User: How does this minibinder sit on its target, a bifunctional NMN adenylyltransferase/Nudix hydrolase from Bacteroidota (possibly just one domain)?

Target: MTYSYKYPRPAVTVDIMLFTNETDPKVLLIERKNPPFQGNWAFPGGFIEPDETLEDAAKRELKEETGMMIHNLEQFKTYSEPNRDPRGRTISTVFYAKITPDLASRVSAGDDAAKADWFLLEKLPDLAFDHQKIINEAKINKIFK

Starting design: SAREEIDEAIEALRKKYRKKFRKSAAKRKKAEALLRELRRSLRRLARRGKVGELNFIINRARAYAAGKIKPGKDYQDLEFLLGFADR

Predicted complex (target, then binder):
């Protein structure tokens, strides 16, 4: 099924903050291979599809990136600043979940060349887009330790 | 079909970049390489059933080709289209 629009519309995307539940928590990030922010790291995420809720899209995107189906994703906040994405107009709803370190060790990159890795929240790499702002707000709101 | 829409969008972009870089064979060659990569990425999205993402990128590519979006410098528009397909 496809939708047609007379006028341009923003893209609606989801992003997922997947944290480890441990004393020094980590977050899962994906390395960007193309500009903008080539070589920087970003939360797993992607576009919603026409037949999905935001929650459905978050579960699907996380499964595509990690091989894991995480059912307890919670919505954090929607980020909609007009210039947050230099590629075009995007609105992203950010989800989060916590998993055990043992489960985190089972993360696989699926079947593509995407580079996923766990980073200590105390030693984050350079992040893409507004993702540093998002993680800072998550810290303030005590989403993670 | 999705394949036909992808190829039409790629061809529209190709014509635009041939004109933009008509005085530089090196720039045209790099634009062609980026266009081939974009086509591969869009075909991958189609195979995975990513219809929403595919349609958004195709429509944006068409808008660039038709001059409805202010053009970026050099290869920026192609690189940003690739960045949307980046996953």
């Amino acid at each position: 099924m496809t939708y047609s629009y007379k006028y341009p519309r923003p893209a609606v995307t989801v992003d997922i903050m997947l944290f480890t539940n441990e004393t020094d928590p980590k977050v899962l990030l994906i390395e960007r291979k193309n500009p903008p922010f080539q070589g920087n790291w970003a939360f797993p995420g992607g576009f919603i599809e026409p037949d999905e809720t935001l929650e459905d899209a978050a579960k699907r995107e996380l499964k595509e990136e990690t091989g894991m189906m995480i059912h307890n994703l919670e919505q954090f906040k929607t980020y909609s600043e007009p210039n947050r994405d230099p590629r075009g107009r995007t609105i992203s709803t950010v989800f989060y979940a916590k998993i055990t370190p043992d489960l985190a060790s089972r993360v696989s990159a699926g079947d593509d060349a995407a580079k996923a890795d766990w980073f200590l929240l105390e030693k984050l790499p350079d992040l893409a887009f507004d993702h540093q702002k998002i993680i800072n707000e998550a810290k303030i709101n005590k989403i993670f330790k | 079909s999705a394949r036909e829409e992808i190829d039409e969008a790629i061809e529209a972009l190709r014509k635009k970049y041939r004109k933009k870089f008509r005085k530089s064979a090196a720039k045209r060659k790099k634009a062609e390489a980026l266009l081939r990569e974009l086509r591969r990425s869009l075909r991958r999205l189609a195979r995975r059933g990513k219809v929403g993402e595919l349609n958004f990128i195709i429509n944006r590519a068409r808008a660039y080709a038709a001059g409805k979006i202010k053009p970026g410098k050099d290869y920026q528009d192609l690189e940003f289209l690739l960045g949307f397909a980046d996953r």

Model: Every structure and outcome here is a computer prediction, not an experimental measurement. The binder mainly uses helices 3 and 4. Its Phe56 and Phe84 rest on target Phe47, its Phe80 lies against a proline-rich patch, and its Lys50 pairs with target Glu61 and Glu64. Each trial is compared with the reference, the best design so far.

User: The first trial is V51K. Binder Val51 hydrogen-bonds through backbone to target Glu49. What happens?

Model: The mutation is predicted to be harmful. No reliable pose emerges, and a backbone contact alone doesn't explain why.

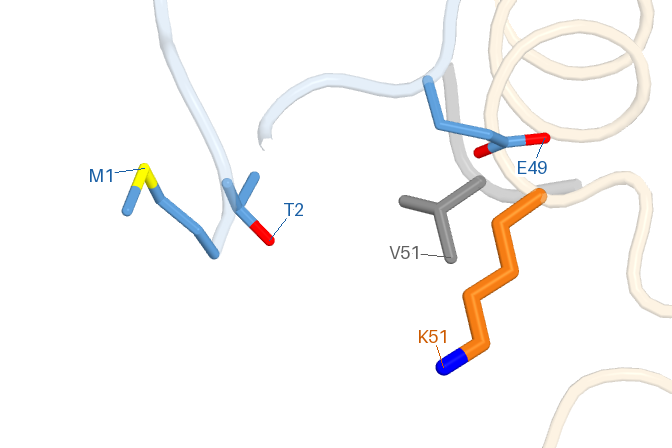
V51K near target Met1, Thr2 and Glu49, with the old side chain gray, the new one orange and target residues blue. Each close-up shows one of several predicted models, with close polar atoms joined by dashes; the text follows the consensus of the predictions, so the two can differ.

User: What about A26E, in helix 2, where the alanine makes no lasting target contact?

Model: It is predicted to be harmless, and the reference stays. The glutamate also finds no partner, probably because it lies away from the interface.

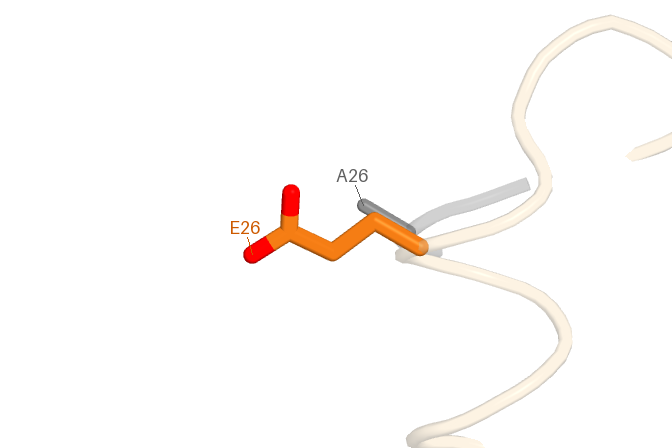
A26E, with no target residue close enough to draw.

User: Next is R60Y+F80I+D86N. Binder Arg60 bonds to the backbone of target Arg87, and binder Phe80 touches target Pro35, Pro36, Pro86 and Arg87. Binder Asp86 pairs with target Arg32 and bonds to the Lys33 and Asn34 backbone.

Model: Together they are computed to be strongly unfavorable, leaving the placement uncertain. Losing an aromatic ring and a salt bridge could both matter, but neither is isolated.

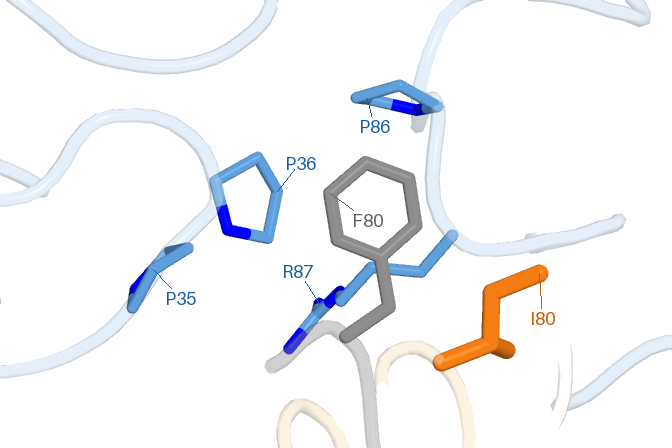
F80I beside target Pro35, Pro36, Pro86 and Arg87.

User: And E53Q? This helix 3 glutamate leans on target Phe47, close to target Glu49.

Model: That is predicted to be helpful and becomes the reference. Gln53 keeps the packing and gains a backbone hydrogen bond to Glu49. Removing repulsion between acids likely outweighs the losses: binder Lys50's bridge to target Glu61 and binder Asp86's bonds to the target backbone.

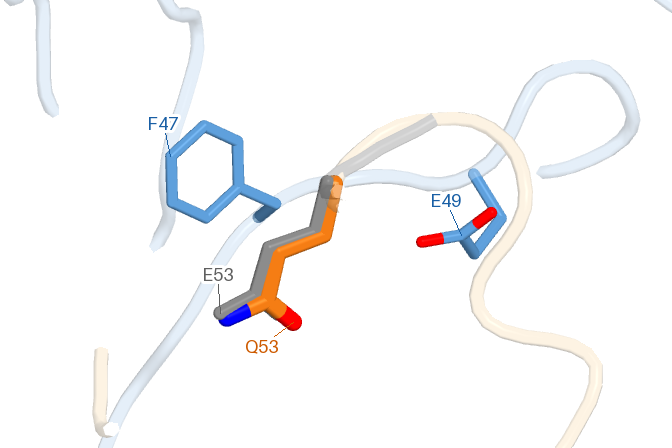
E53Q beside target Phe47 and Glu49.

User: How does K50R+Q53W+F56M fare? Binder Lys50 touches target Glu49 and pairs with Glu64 near target Arg60. Binder Gln53 meets target Phe47 and Glu49, and binder Phe56 covers target Ala11 and Phe47.

Model: The set is predicted to be very harmful. Binder Arg50 bridges to target Glu49, Glu61 and Glu64, and binder Trp53 keeps the glutamine's contacts, but binder Met56 loses target Ala11. Extra salt bridges may not compensate for a poorer fit.

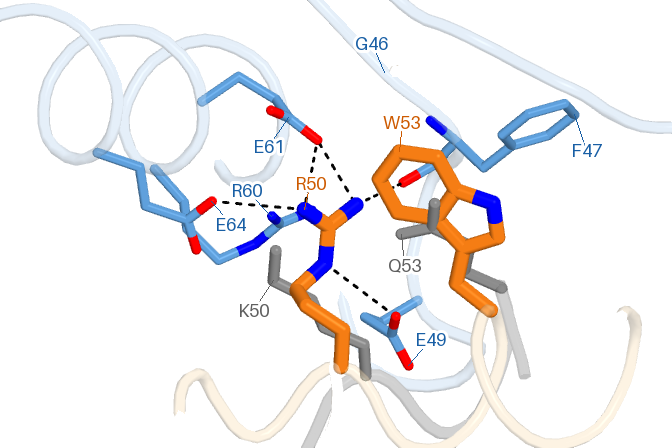
K50R and Q53W among target Phe47, Glu49, Arg60, Glu61 and Glu64.

User: Consider F56I+F84Y+R87T. Binder Phe56 covers target Ala11 and Phe47, and binder Phe84 touches target Phe47, Arg87 and Thr90. The binder's terminal Arg87 pairs with target Asp15 and lies on Gly45 and Gly46, near target Arg32 and Arg87.

Model: This is computed to be unfavorable. Binder Ile56 keeps its partners, but binder Tyr84 loses target Thr90, and binder Thr87 touches only target Phe47. A less completely filled site may be the cost.

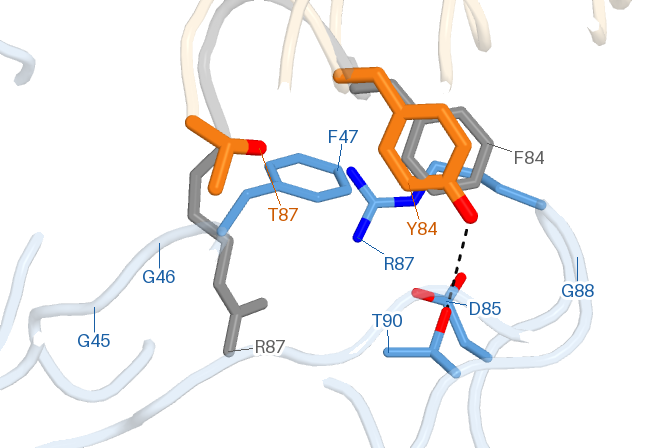
R87T and F84Y near target Gly45, Gly46, Phe47, Arg87 and Thr90.

User: What of G52I+F56M+R60E? Binder Gly52 bonds through backbone to target Glu49, binder Phe56 covers target Ala11 and Phe47, and binder Arg60 bonds to target Arg87's backbone.

Model: These are predicted to be severely harmful, with no dependable pose. Isoleucine might crowd the backbone contact, though the other mutations could equally be responsible.

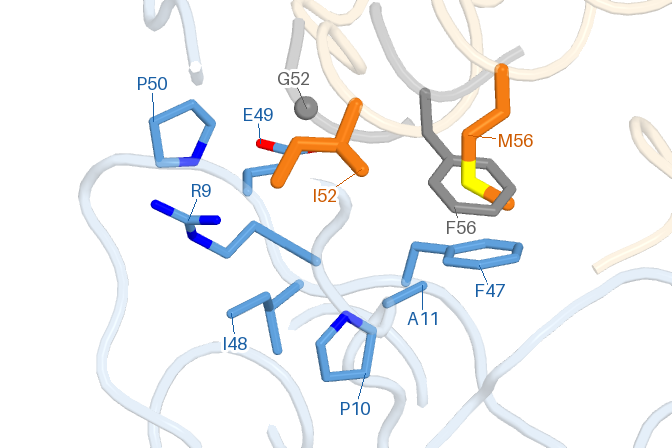
F56M and G52I near target Ala11, Phe47, Glu49 and Pro50.

User: Now K50N, at the loop lysine that touches target Glu49 and pairs with Glu64?

Model: On its own, it is computed to be highly unfavorable. The binder has no clear placement, plausibly because short, neutral asparagine cannot replace the salt bridge.

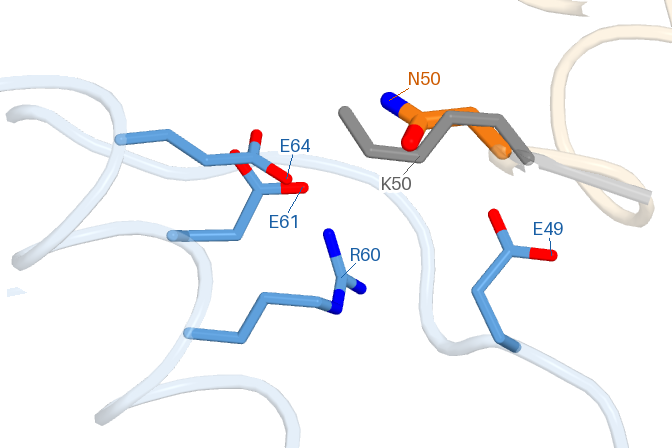
K50N near target Glu49, Arg60, Glu61 and Glu64.

User: And Q53Y, where the glutamine meets target Phe47 and Glu49?

Model: Tyrosine is predicted to be very harmful, and the pose becomes uncertain. A rigid ring may fit poorly where a slim, flexible side chain sits.

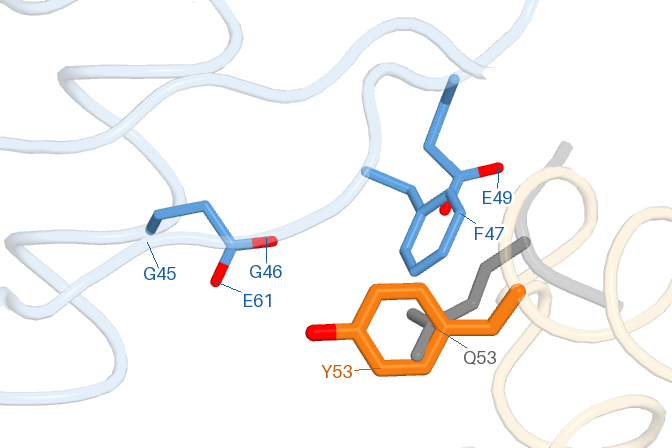
Q53Y near target Phe47, Glu49 and Glu61.

User: What does F56L do to the ring position over target Ala11 and Phe47?

Model: It is computed to be strongly unfavorable. Leucine touches the same residues, so the contacts don't explain it. Perhaps a flat aromatic face covers them better.

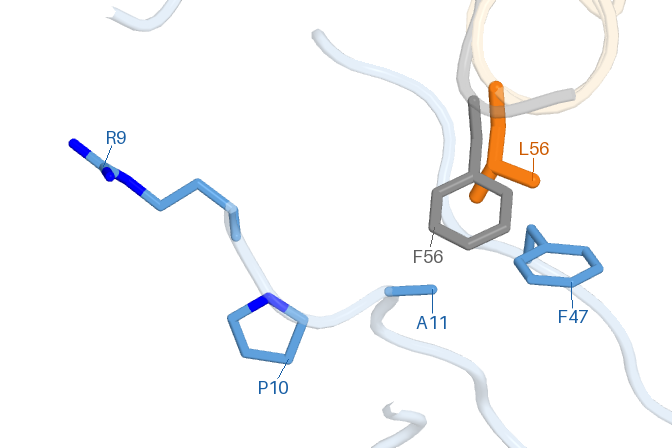
F56L beside target Arg9, Pro10, Ala11 and Phe47.

User: Next comes N55D+R60Q+R87F. Binder Asn55 grazes target Thr2, and binder Arg60 bonds to target Arg87's backbone. Binder Arg87 pairs with target Asp15, over the glycines and near the target's arginines.

Model: The combination is computed to be favorable and is carried forward. Binder Asp55 pairs with target Arg9, while binder Gln60 only brushes target Arg87. Binder Phe87 packs against target Thr13, Gly45, Gly46, Phe47 and Arg87. The new bridge, broader packing and reduced repulsion may all contribute.

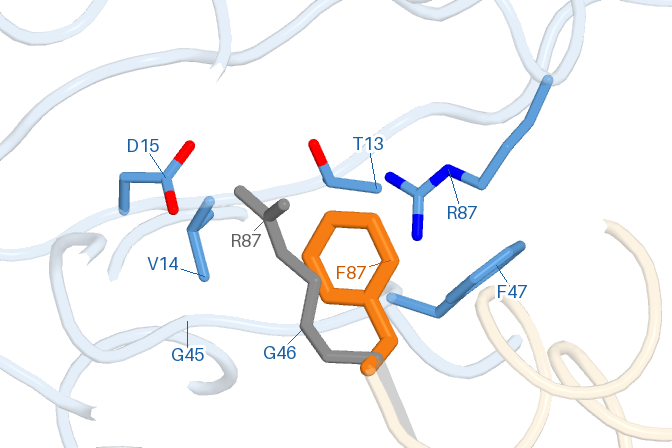
R87F among target Thr13, Asp15, Gly45, Gly46, Phe47 and Arg87.

User: How about N59Q+E79G+F87S? Binder Asn59 skims target Arg9, binder Glu79 rests on target Pro35, and binder Phe87 spans the patch just described.

Model: They are predicted to be harmful. Binder Gln59 has no stable contact, binder Gly79 hardly reaches the target, and binder Ser87 keeps only target Phe47. Lost packing is a likely cause, and glycine may also loosen helix 4.

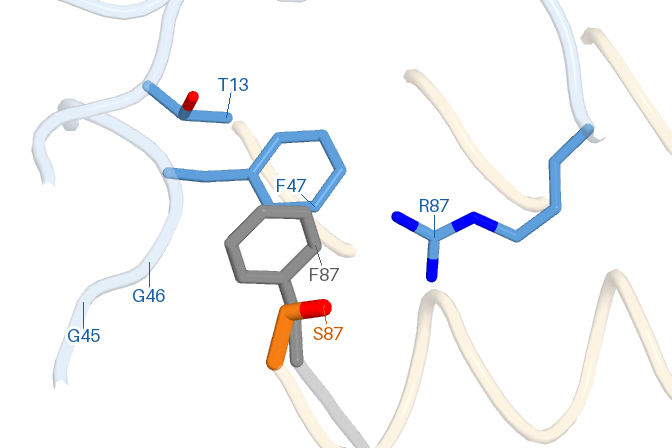
F87S near target Thr13, Gly45, Gly46, Phe47 and Arg87.

User: And Q53T+F56E+F80I? Binder Gln53 and Phe56 both touch target Phe47, while binder Phe80 covers the target's prolines.

Model: The trio is computed to be highly unfavorable, with no trustworthy pose. Removing both rings and putting an acid against a nonpolar surface probably undermines the packing.

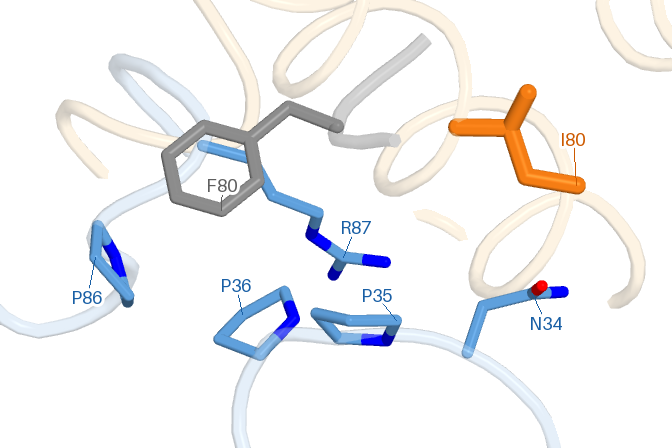
F80I, laid onto the earlier design's pose, near target Pro35, Pro36, Pro86 and Arg87.

User: What about Y64A, at a helix 3 tyrosine that just grazes target Arg87?

Model: Alanine is predicted to be helpful, giving a new reference. It makes no steady target contact, but binder Phe87 gains a backbone hydrogen bond to target Arg32. Trimming a peripheral ring may let the binder's tail settle.

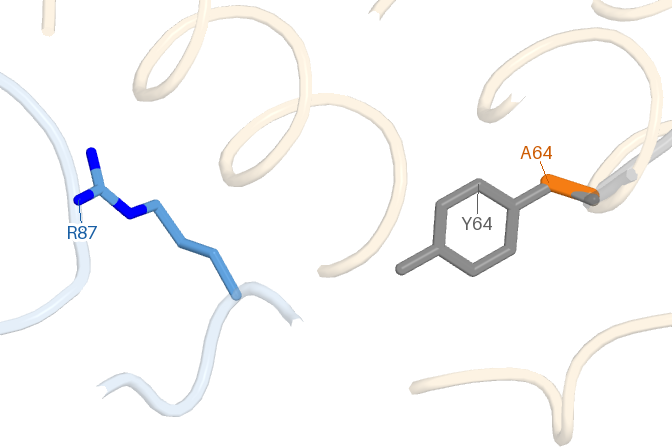
Y64A near target Arg87.

User: Then F87R? The phenylalanine touches target Thr13, Gly45, Gly46, Phe47 and Arg87, and bonds to Arg32.

Model: Restoring arginine is computed to be unfavorable. It bonds to target Thr13 and pairs with Asp15, but leaves the glycines and sits near the positive target Arg87. Binder Asp55 also loses target Arg9. This single mutation suggests that ring packing suits the pocket better than a charge pair.

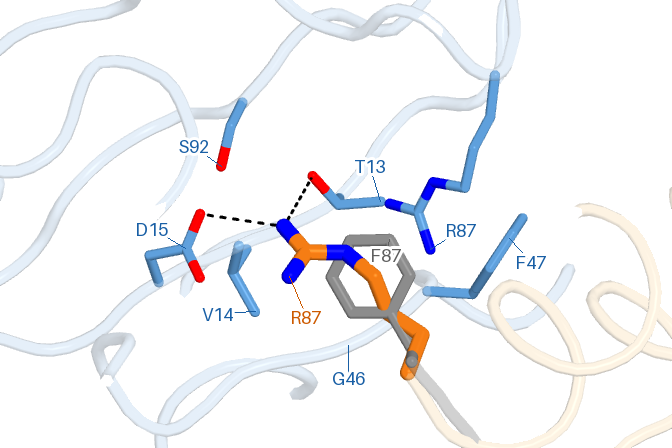
F87R near target Thr13, Asp15, Phe47 and Arg87.

User: What happens with V51A+F80I+F87M? Binder Val51 meets target Glu49 and Pro50, binder Phe80 covers the proline patch, and binder Phe87 fills its pocket.

Model: They are predicted to be very harmful. Binder Ala51 loses target Pro50, binder Ile80 loses the prolines, and binder Met87 loses the glycines and the Arg32 bond. Packing thins in several places, so the blame can't be assigned.

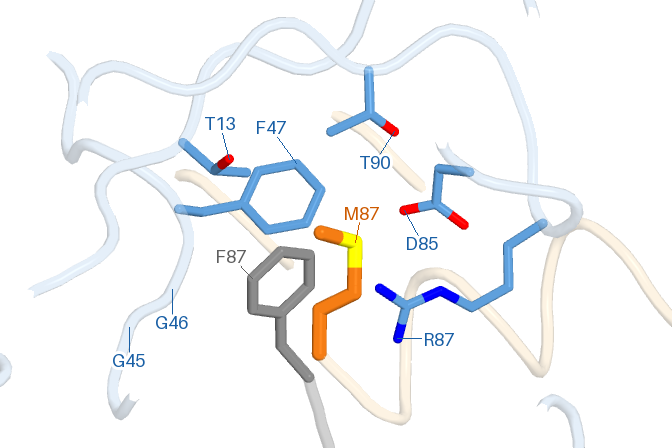
F87M near target Thr13, Gly45, Gly46, Phe47 and Arg87.

User: Which design comes out best, and what does this target want?

Model: The best carries E53Q+N55D+R60Q+Y64A+R87F. It is computed to be far more favorable than the start, with a confidently modelled interface.

Final design: SAREEIDEAIEALRKKYRKKFRKSAAKRKKAEALLRELRRSLRRLARRGKVGQLDFIINQARAAAAGKIKPGKDYQDLEFLLGFADF

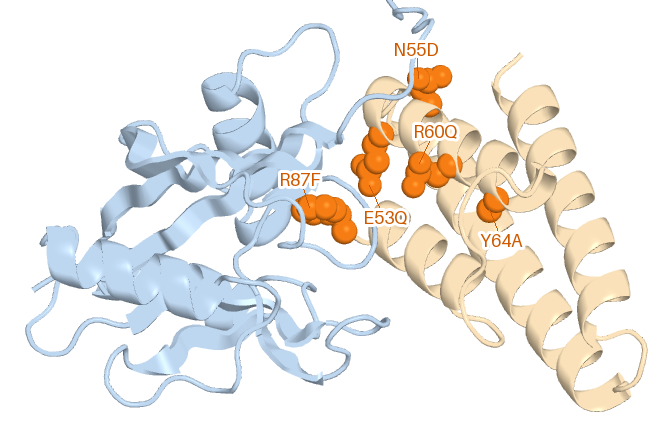
The final complex, with the target pale blue, the binder pale orange and side chains that differ from the start as orange spheres.

The predictions favor phenylalanine at binder positions 56 and 87, both against target Phe47. Phenylalanines at binder 80, on the prolines, and 84, beside target Thr90, also look worth keeping, though they change only alongside other mutations.

Around target Glu49, they favor the binder's Val51, Gly52 and neutral Gln53, with Lys50 reaching target Glu64. Binder Asp55 pairs with target Arg9, though its own contribution is untested, and a small residue suits binder position 64.

They argue against lysine at binder 51, an acid or tyrosine at 53, losing the charge at 50, and trading the rings at 56 or 87 for nonaromatic side chains, even when that adds a salt bridge.